User: How does this starting nanobody sit on its target, the damage-inducible protein DinB from Bacteroidota?

Target: MHLQNLTTRFIRYNLWANERLASWLMTVDRNILYEKTGSSFGTIDRTLQHMLSAQIYWLTLFTKGQITEFSQPIRENAVDQIIADLIISSQQLIDGLSVLNEQQLTERIKVSDSTQSRYEYILHIVNHGSYHRGQVVTMCRALGITGEIPVTDYDAYLWWIENM

Nanobody: DVQLQASGGGSVQAGGSLRLSCVASQNLGEGFIVGWYRQVPGSQRERVALIIRRVINYAGSVEGRFTISRDNAKNSIYLQMNNLKPEDSAVYYCRAIGRRDYWGQGTQVTVSS

Reply: All structures and outcomes here are computed, so they are plausible but untested. Numbering runs sequentially along each chain. The nanobody lies across a helical surface, with CDR2 against the target's Met26, Asp80, Gln81, Ala84 and Ile88. CDR1 and CDR3 both reach the target's Ser23, and CDR3's Arg95 forms a salt bridge with its Glu19.

User: In CDR3, Ile97 rests against the target's Glu19 and makes a backbone hydrogen bond to its Ser23. What does I97L do?

Reply: It is expected to help, and this mutant becomes the current lead. Leu97 still touches Glu19. The binder's Arg53 gains a hydrogen bond to the target's Leu25 backbone, but several contacts disappear, including both bonds to Ser23, so the contacts don't explain the gain.

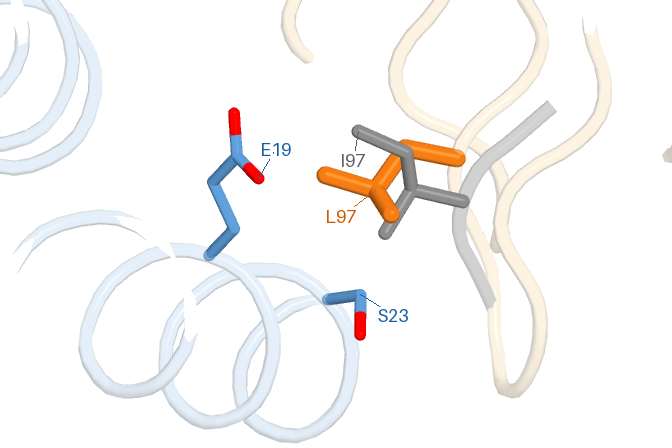
I97L beside the target's Glu19 and Ser23, with the old side chain gray, the new one orange and target residues blue. These views use one predicted model apiece and draw its polar contacts as dashes; the discussion ignores those that don't recur across predictions.

User: Ile52 in CDR2 touches the target's Met26 and Ala84. What about I52L?

Reply: This edit is expected to help and is carried forward. Leu52 adds the target's Asp80 and Ile83 to those contacts, although the Leu25 bond goes. Leucine probably fits this largely hydrophobic patch better.

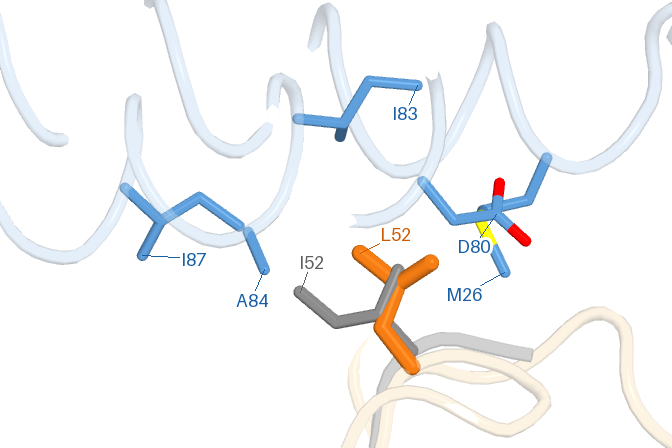
I52L among the target's Met26, Asp80, Ile83, Ala84 and Ile87.

User: CDR2's Arg53 forms a salt bridge with the target's Asp80, hydrogen-bonds to its Met26 backbone and lies against its like-charged Arg30. And R53G?

Reply: Expect it to hurt, so the current lead stays. Gly53 only grazes Met26 and Asp80. Here, losing arginine's bonds seems to outweigh any relief from charge repulsion.

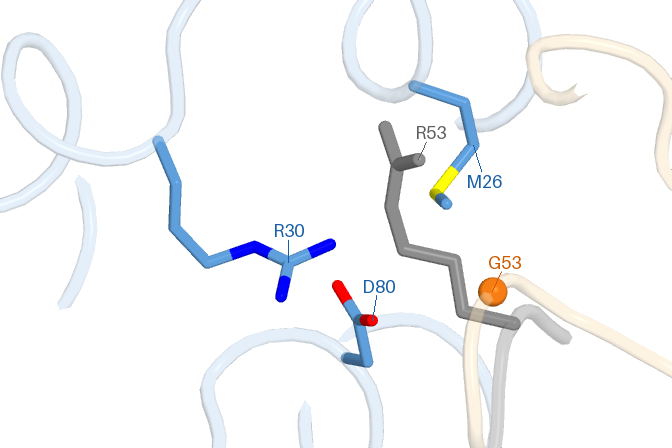
R53G near the target's Met26, Arg30 and Asp80.

User: Leu52 sits in the target's Met26 patch, and Leu97 against its Glu19. How does L52R/L97P fare?

Reply: The pair is expected to hurt badly and is dropped. The binder can't be placed reliably, so new contacts are unknown. Arginine may bury a charge among hydrophobic residues, or proline may distort CDR3.

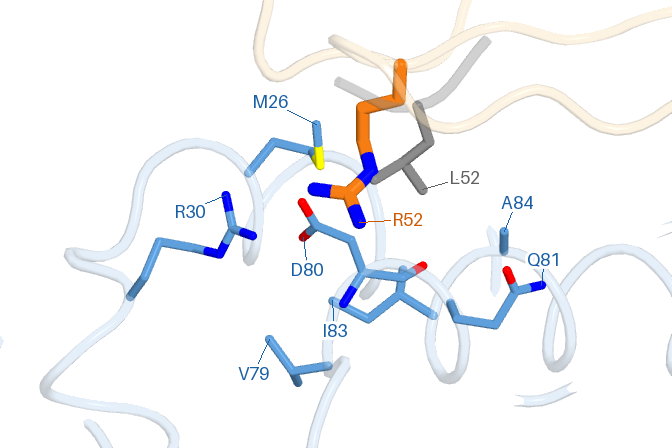
L52R, laid onto the earlier pose, near the target's Met26, Asp80, Ile83 and Ala84.

User: L52V/V55A changes that same Leu52 and CDR2's Val55, which touches the target's Asp80 and Gln81. What happens?

Reply: Together they are expected to help, giving a new lead. Both smaller residues keep their contacts. The binder's Leu50 reaches the target's Ala84, and Arg53 gains bonds to the target's Leu25 and Val28 backbones, while binder Gln44 loses one to target Arg12. Less bulk may let CDR2 settle closer, though neither edit can be credited alone.

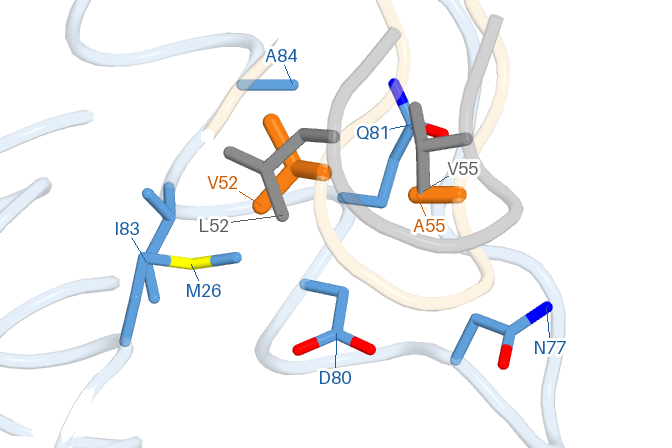
L52V/V55A with the target's Met26, Asp80, Gln81, Ile83 and Ala84.

User: CDR2's Leu50 touches the target's Ala84, while Arg53 has its backbone partners and the Asp80 salt bridge. What about L50M/R53G?

Reply: This mutant is expected to help and takes over as the current lead. Met50 spans the target's Ala84, Ile87 and Ile88, while Gly53 makes little contact. Since R53G alone was unfavorable earlier, methionine's wider hydrophobic reach is a plausible cause, but it isn't isolated and the surrounding residues have changed.

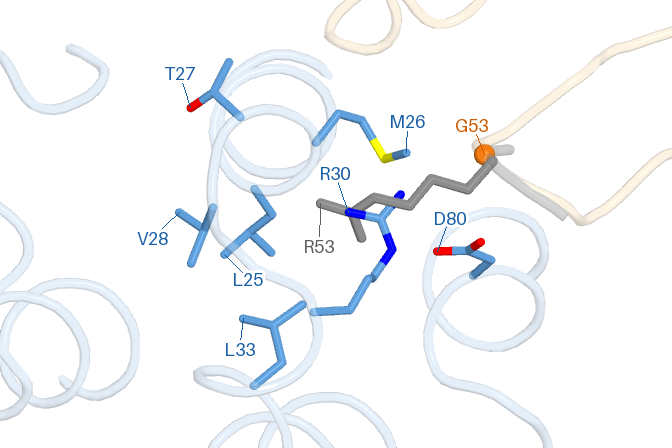
R53G near the target's Leu25, Met26, Val28, Arg30 and Asp80.

User: Gly31 in CDR1 just brushes the target's Ser23, Met26 and Thr27. What does G31Y do?

Reply: It is expected to hurt a great deal and isn't kept. The binder adopts a different pose, with Tyr31 against the target's Gln91. The original arrangement may lack room for the ring.

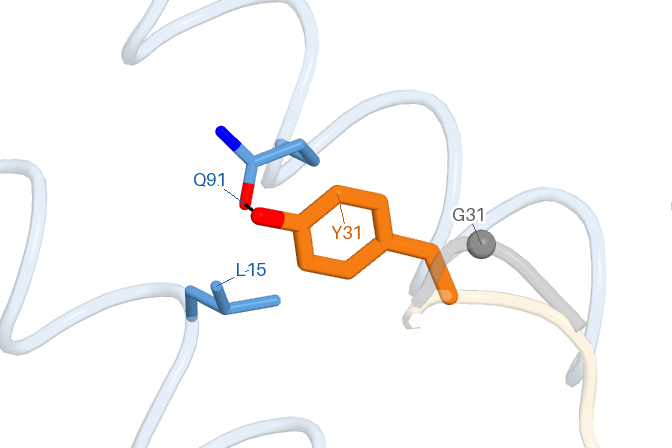
G31Y, with the old binder laid onto the new pose, near the target's Leu15 and Gln91.

User: CDR3's Gly98 hydrogen-bonds through its backbone to the target's Ser23. And G98L?

Reply: The current lead stands, as this edit is expected to hurt. Leu98 touches Ser23 but loses the bond, which may depend on glycine's backbone freedom.

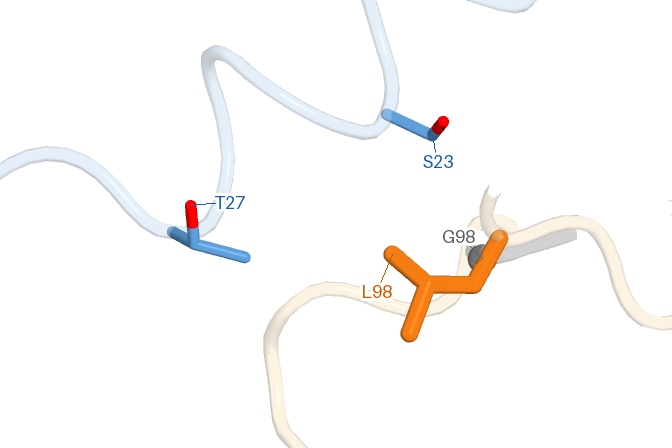
G98L beside the target's Ser23 and Thr27.

User: Val52 nestles against the target's Met26, Ile83 and Ala84, and Ala55 against its Asp80 and Gln81. How about V52N/A55L?

Reply: These edits are expected to hurt severely and are discarded. No trustworthy placement emerges. A polar amide may suit the hydrophobic patch poorly, leucine may crowd the helix, or both.

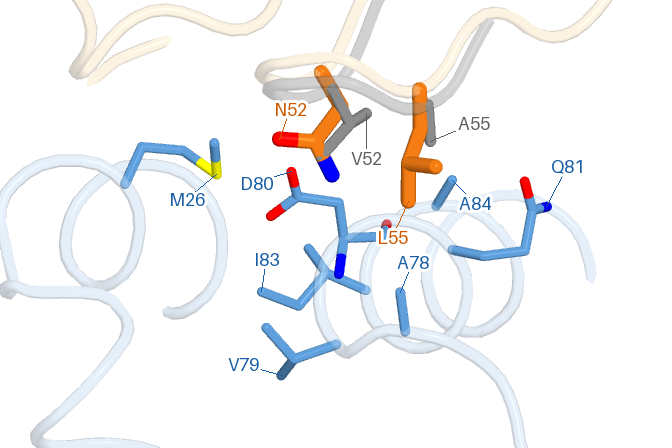
V52N/A55L, laid onto the earlier pose, near the target's Met26, Asp80, Gln81, Ile83 and Ala84.

User: G53Y/A55S replaces that Ala55 and also Gly53, which skims the target's Met26, Arg30 and Asp80. What follows?

Reply: Expect it to hurt greatly, leaving the current lead in place. Tyr53 hydrogen-bonds to Asp80 and Ser55 to Gln81, but the pose shifts. The binder's Ile33 leaves the target's Ala22 and Met26, and framework Arg47 trades the target's Ile88 for Gln91 and Asp95. The new polar contacts apparently can't replace the lost hydrophobic ones.

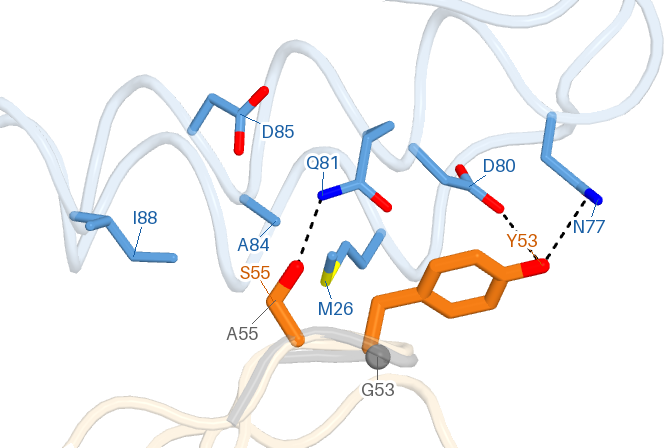
G53Y/A55S, with the old binder laid onto the new pose, near the target's Met26, Asp80 and Gln81.

User: Glu30 in CDR1 has only a glancing contact with the target's Met26. What about E30I?

Reply: It is expected to hurt and is set aside. Ile30 is just as marginal to the interface, so the contacts offer no explanation.

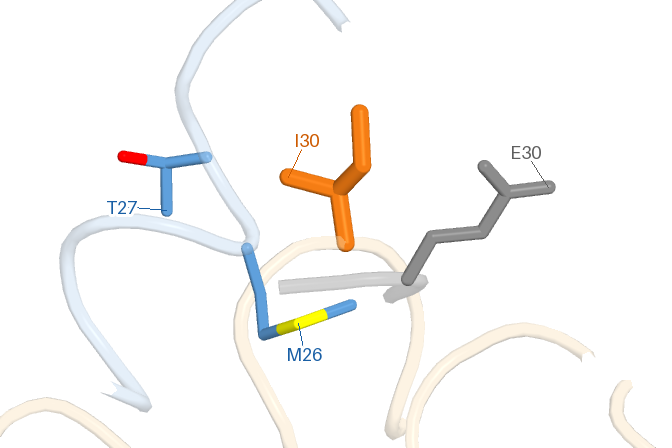
E30I near the target's Met26 and Thr27.

User: CDR1's Ile33 lies on the target's Ala22 and Met26, and Leu97 on its Glu19. How does I33R/L97P do?

Reply: This mutant is expected to hurt heavily and goes no further. Its position on the target is uncertain. Again a charge meets a hydrophobic surface, but both arginine and proline pairings include L97P, so proline alone could be responsible.

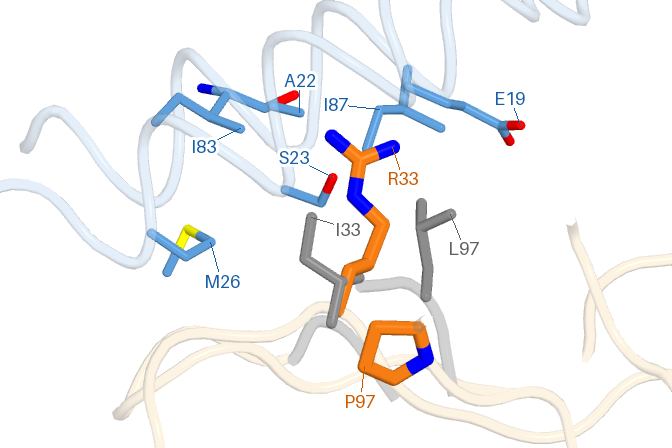
I33R/L97P, laid onto the earlier pose, near the target's Glu19, Ala22 and Met26.

User: With Gly53 hardly in contact and Ala55 against the target's Asp80 and Gln81, what does G53R/A55V do?

Reply: Restoring these starting residues is expected to hurt, so the current lead is unchanged. Arg53 recovers its backbone partners and salt bridge, and Val55 also touches the target's Asn77. However, the binder's Arg54 loses its backbone bond to Asp80, and Arg53 again sits near the target's Arg30. Either cost could matter.

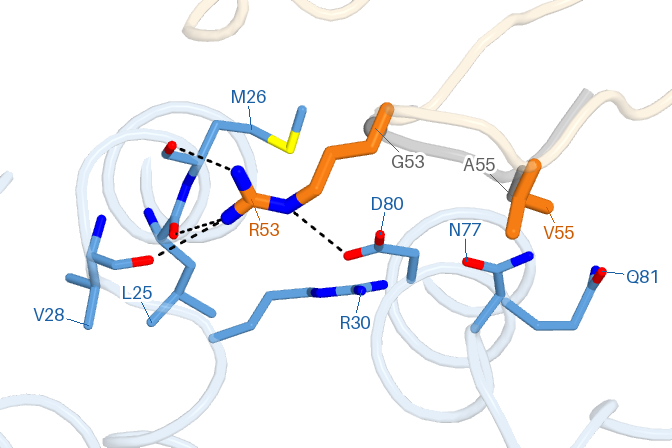
G53R/A55V among the target's Met26, Arg30, Asn77, Asp80 and Gln81.

User: A55S/L97F changes Ala55 at the target's Asp80 and Gln81, and Leu97 at its Glu19. What is the prediction?

Reply: The combination is expected to hurt and isn't adopted. Ser55 adds a hydrogen bond to Gln81, and Phe97 stays on Glu19. The binder's Asp101 moves away from the like-charged Glu19, but its Arg99 loses a salt bridge to the target's Glu148. The ring may rearrange CDR3, though serine could share the blame.

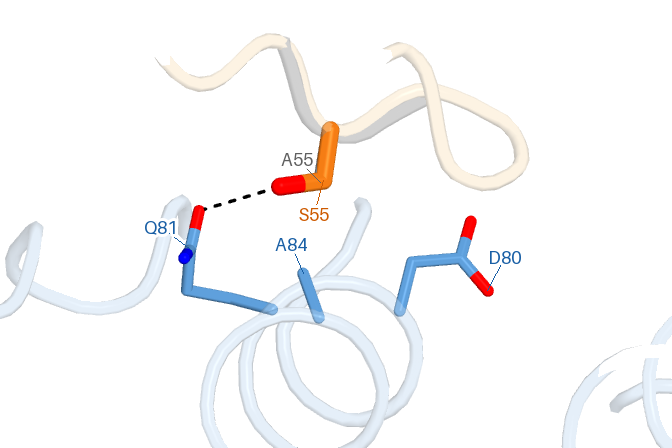
A55S beside the target's Asp80, Gln81 and Ala84.

User: In CDR2, Arg54's backbone bonds to the target's Asp80, while Asn57 hydrogen-bonds to its Gln81 and touches its Ile88. And R54K/N57L?

Reply: That is expected to hurt considerably, and the current lead remains. Lys54 keeps the backbone bond and touches the target's Asn77. Leu57 contacts the target's Ala84 and Ile88 but cannot make the Gln81 bond. That loss may contribute, though it hardly explains so large a drop.

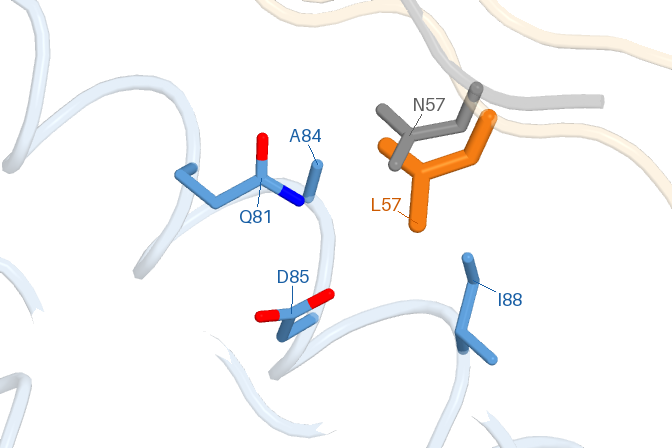
N57L near the target's Gln81, Ala84, Asp85 and Ile88.

User: Which design comes out best overall?

Reply: The one carrying L50M/I52V/R53G/V55A/I97L. It is predicted to be far better than the start, with a confidently modelled interface.

Final sequence: DVQLQASGGGSVQAGGSLRLSCVASQNLGEGFIVGWYRQVPGSQRERVAMIVGRAINYAGSVEGRFTISRDNAKNSIYLQMNNLKPEDSAVYYCRALGRRDYWGQGTQVTVSS

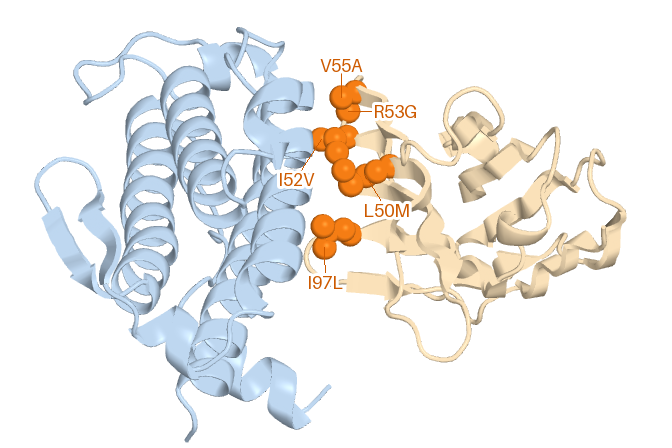
The whole final complex, with the target pale blue, the binder pale orange and side chains that differ from the start as orange spheres.

User: What does this target want from a binder?

Reply: The predictions favor aliphatic side chains over the target's Ala22, Met26, Ile83, Ala84, Ile87 and Ile88, supplied by the binder's Ile33, Met50 and Val52. Small residues suit binder positions 55 and 98, with glycine at 31 and leucine at 97. Position 53 depends on context: arginine beats glycine early on, yet the best design has glycine.

Around that core, the favored design pairs binder Arg95 and Arg99 with target Glu19 and Glu148. Binder Asn57 hydrogen-bonds to target Gln81, and the backbones of Arg54 and Gly98 to target Asp80 and Ser23.

The predictions argue against bulk at binder positions 31 and 98. More tentatively, because these edits came in pairs, they disfavor charged or polar residues at 33 and 52, tyrosine at 53, larger residues at 55, leucine at 57, and proline or phenylalanine at 97.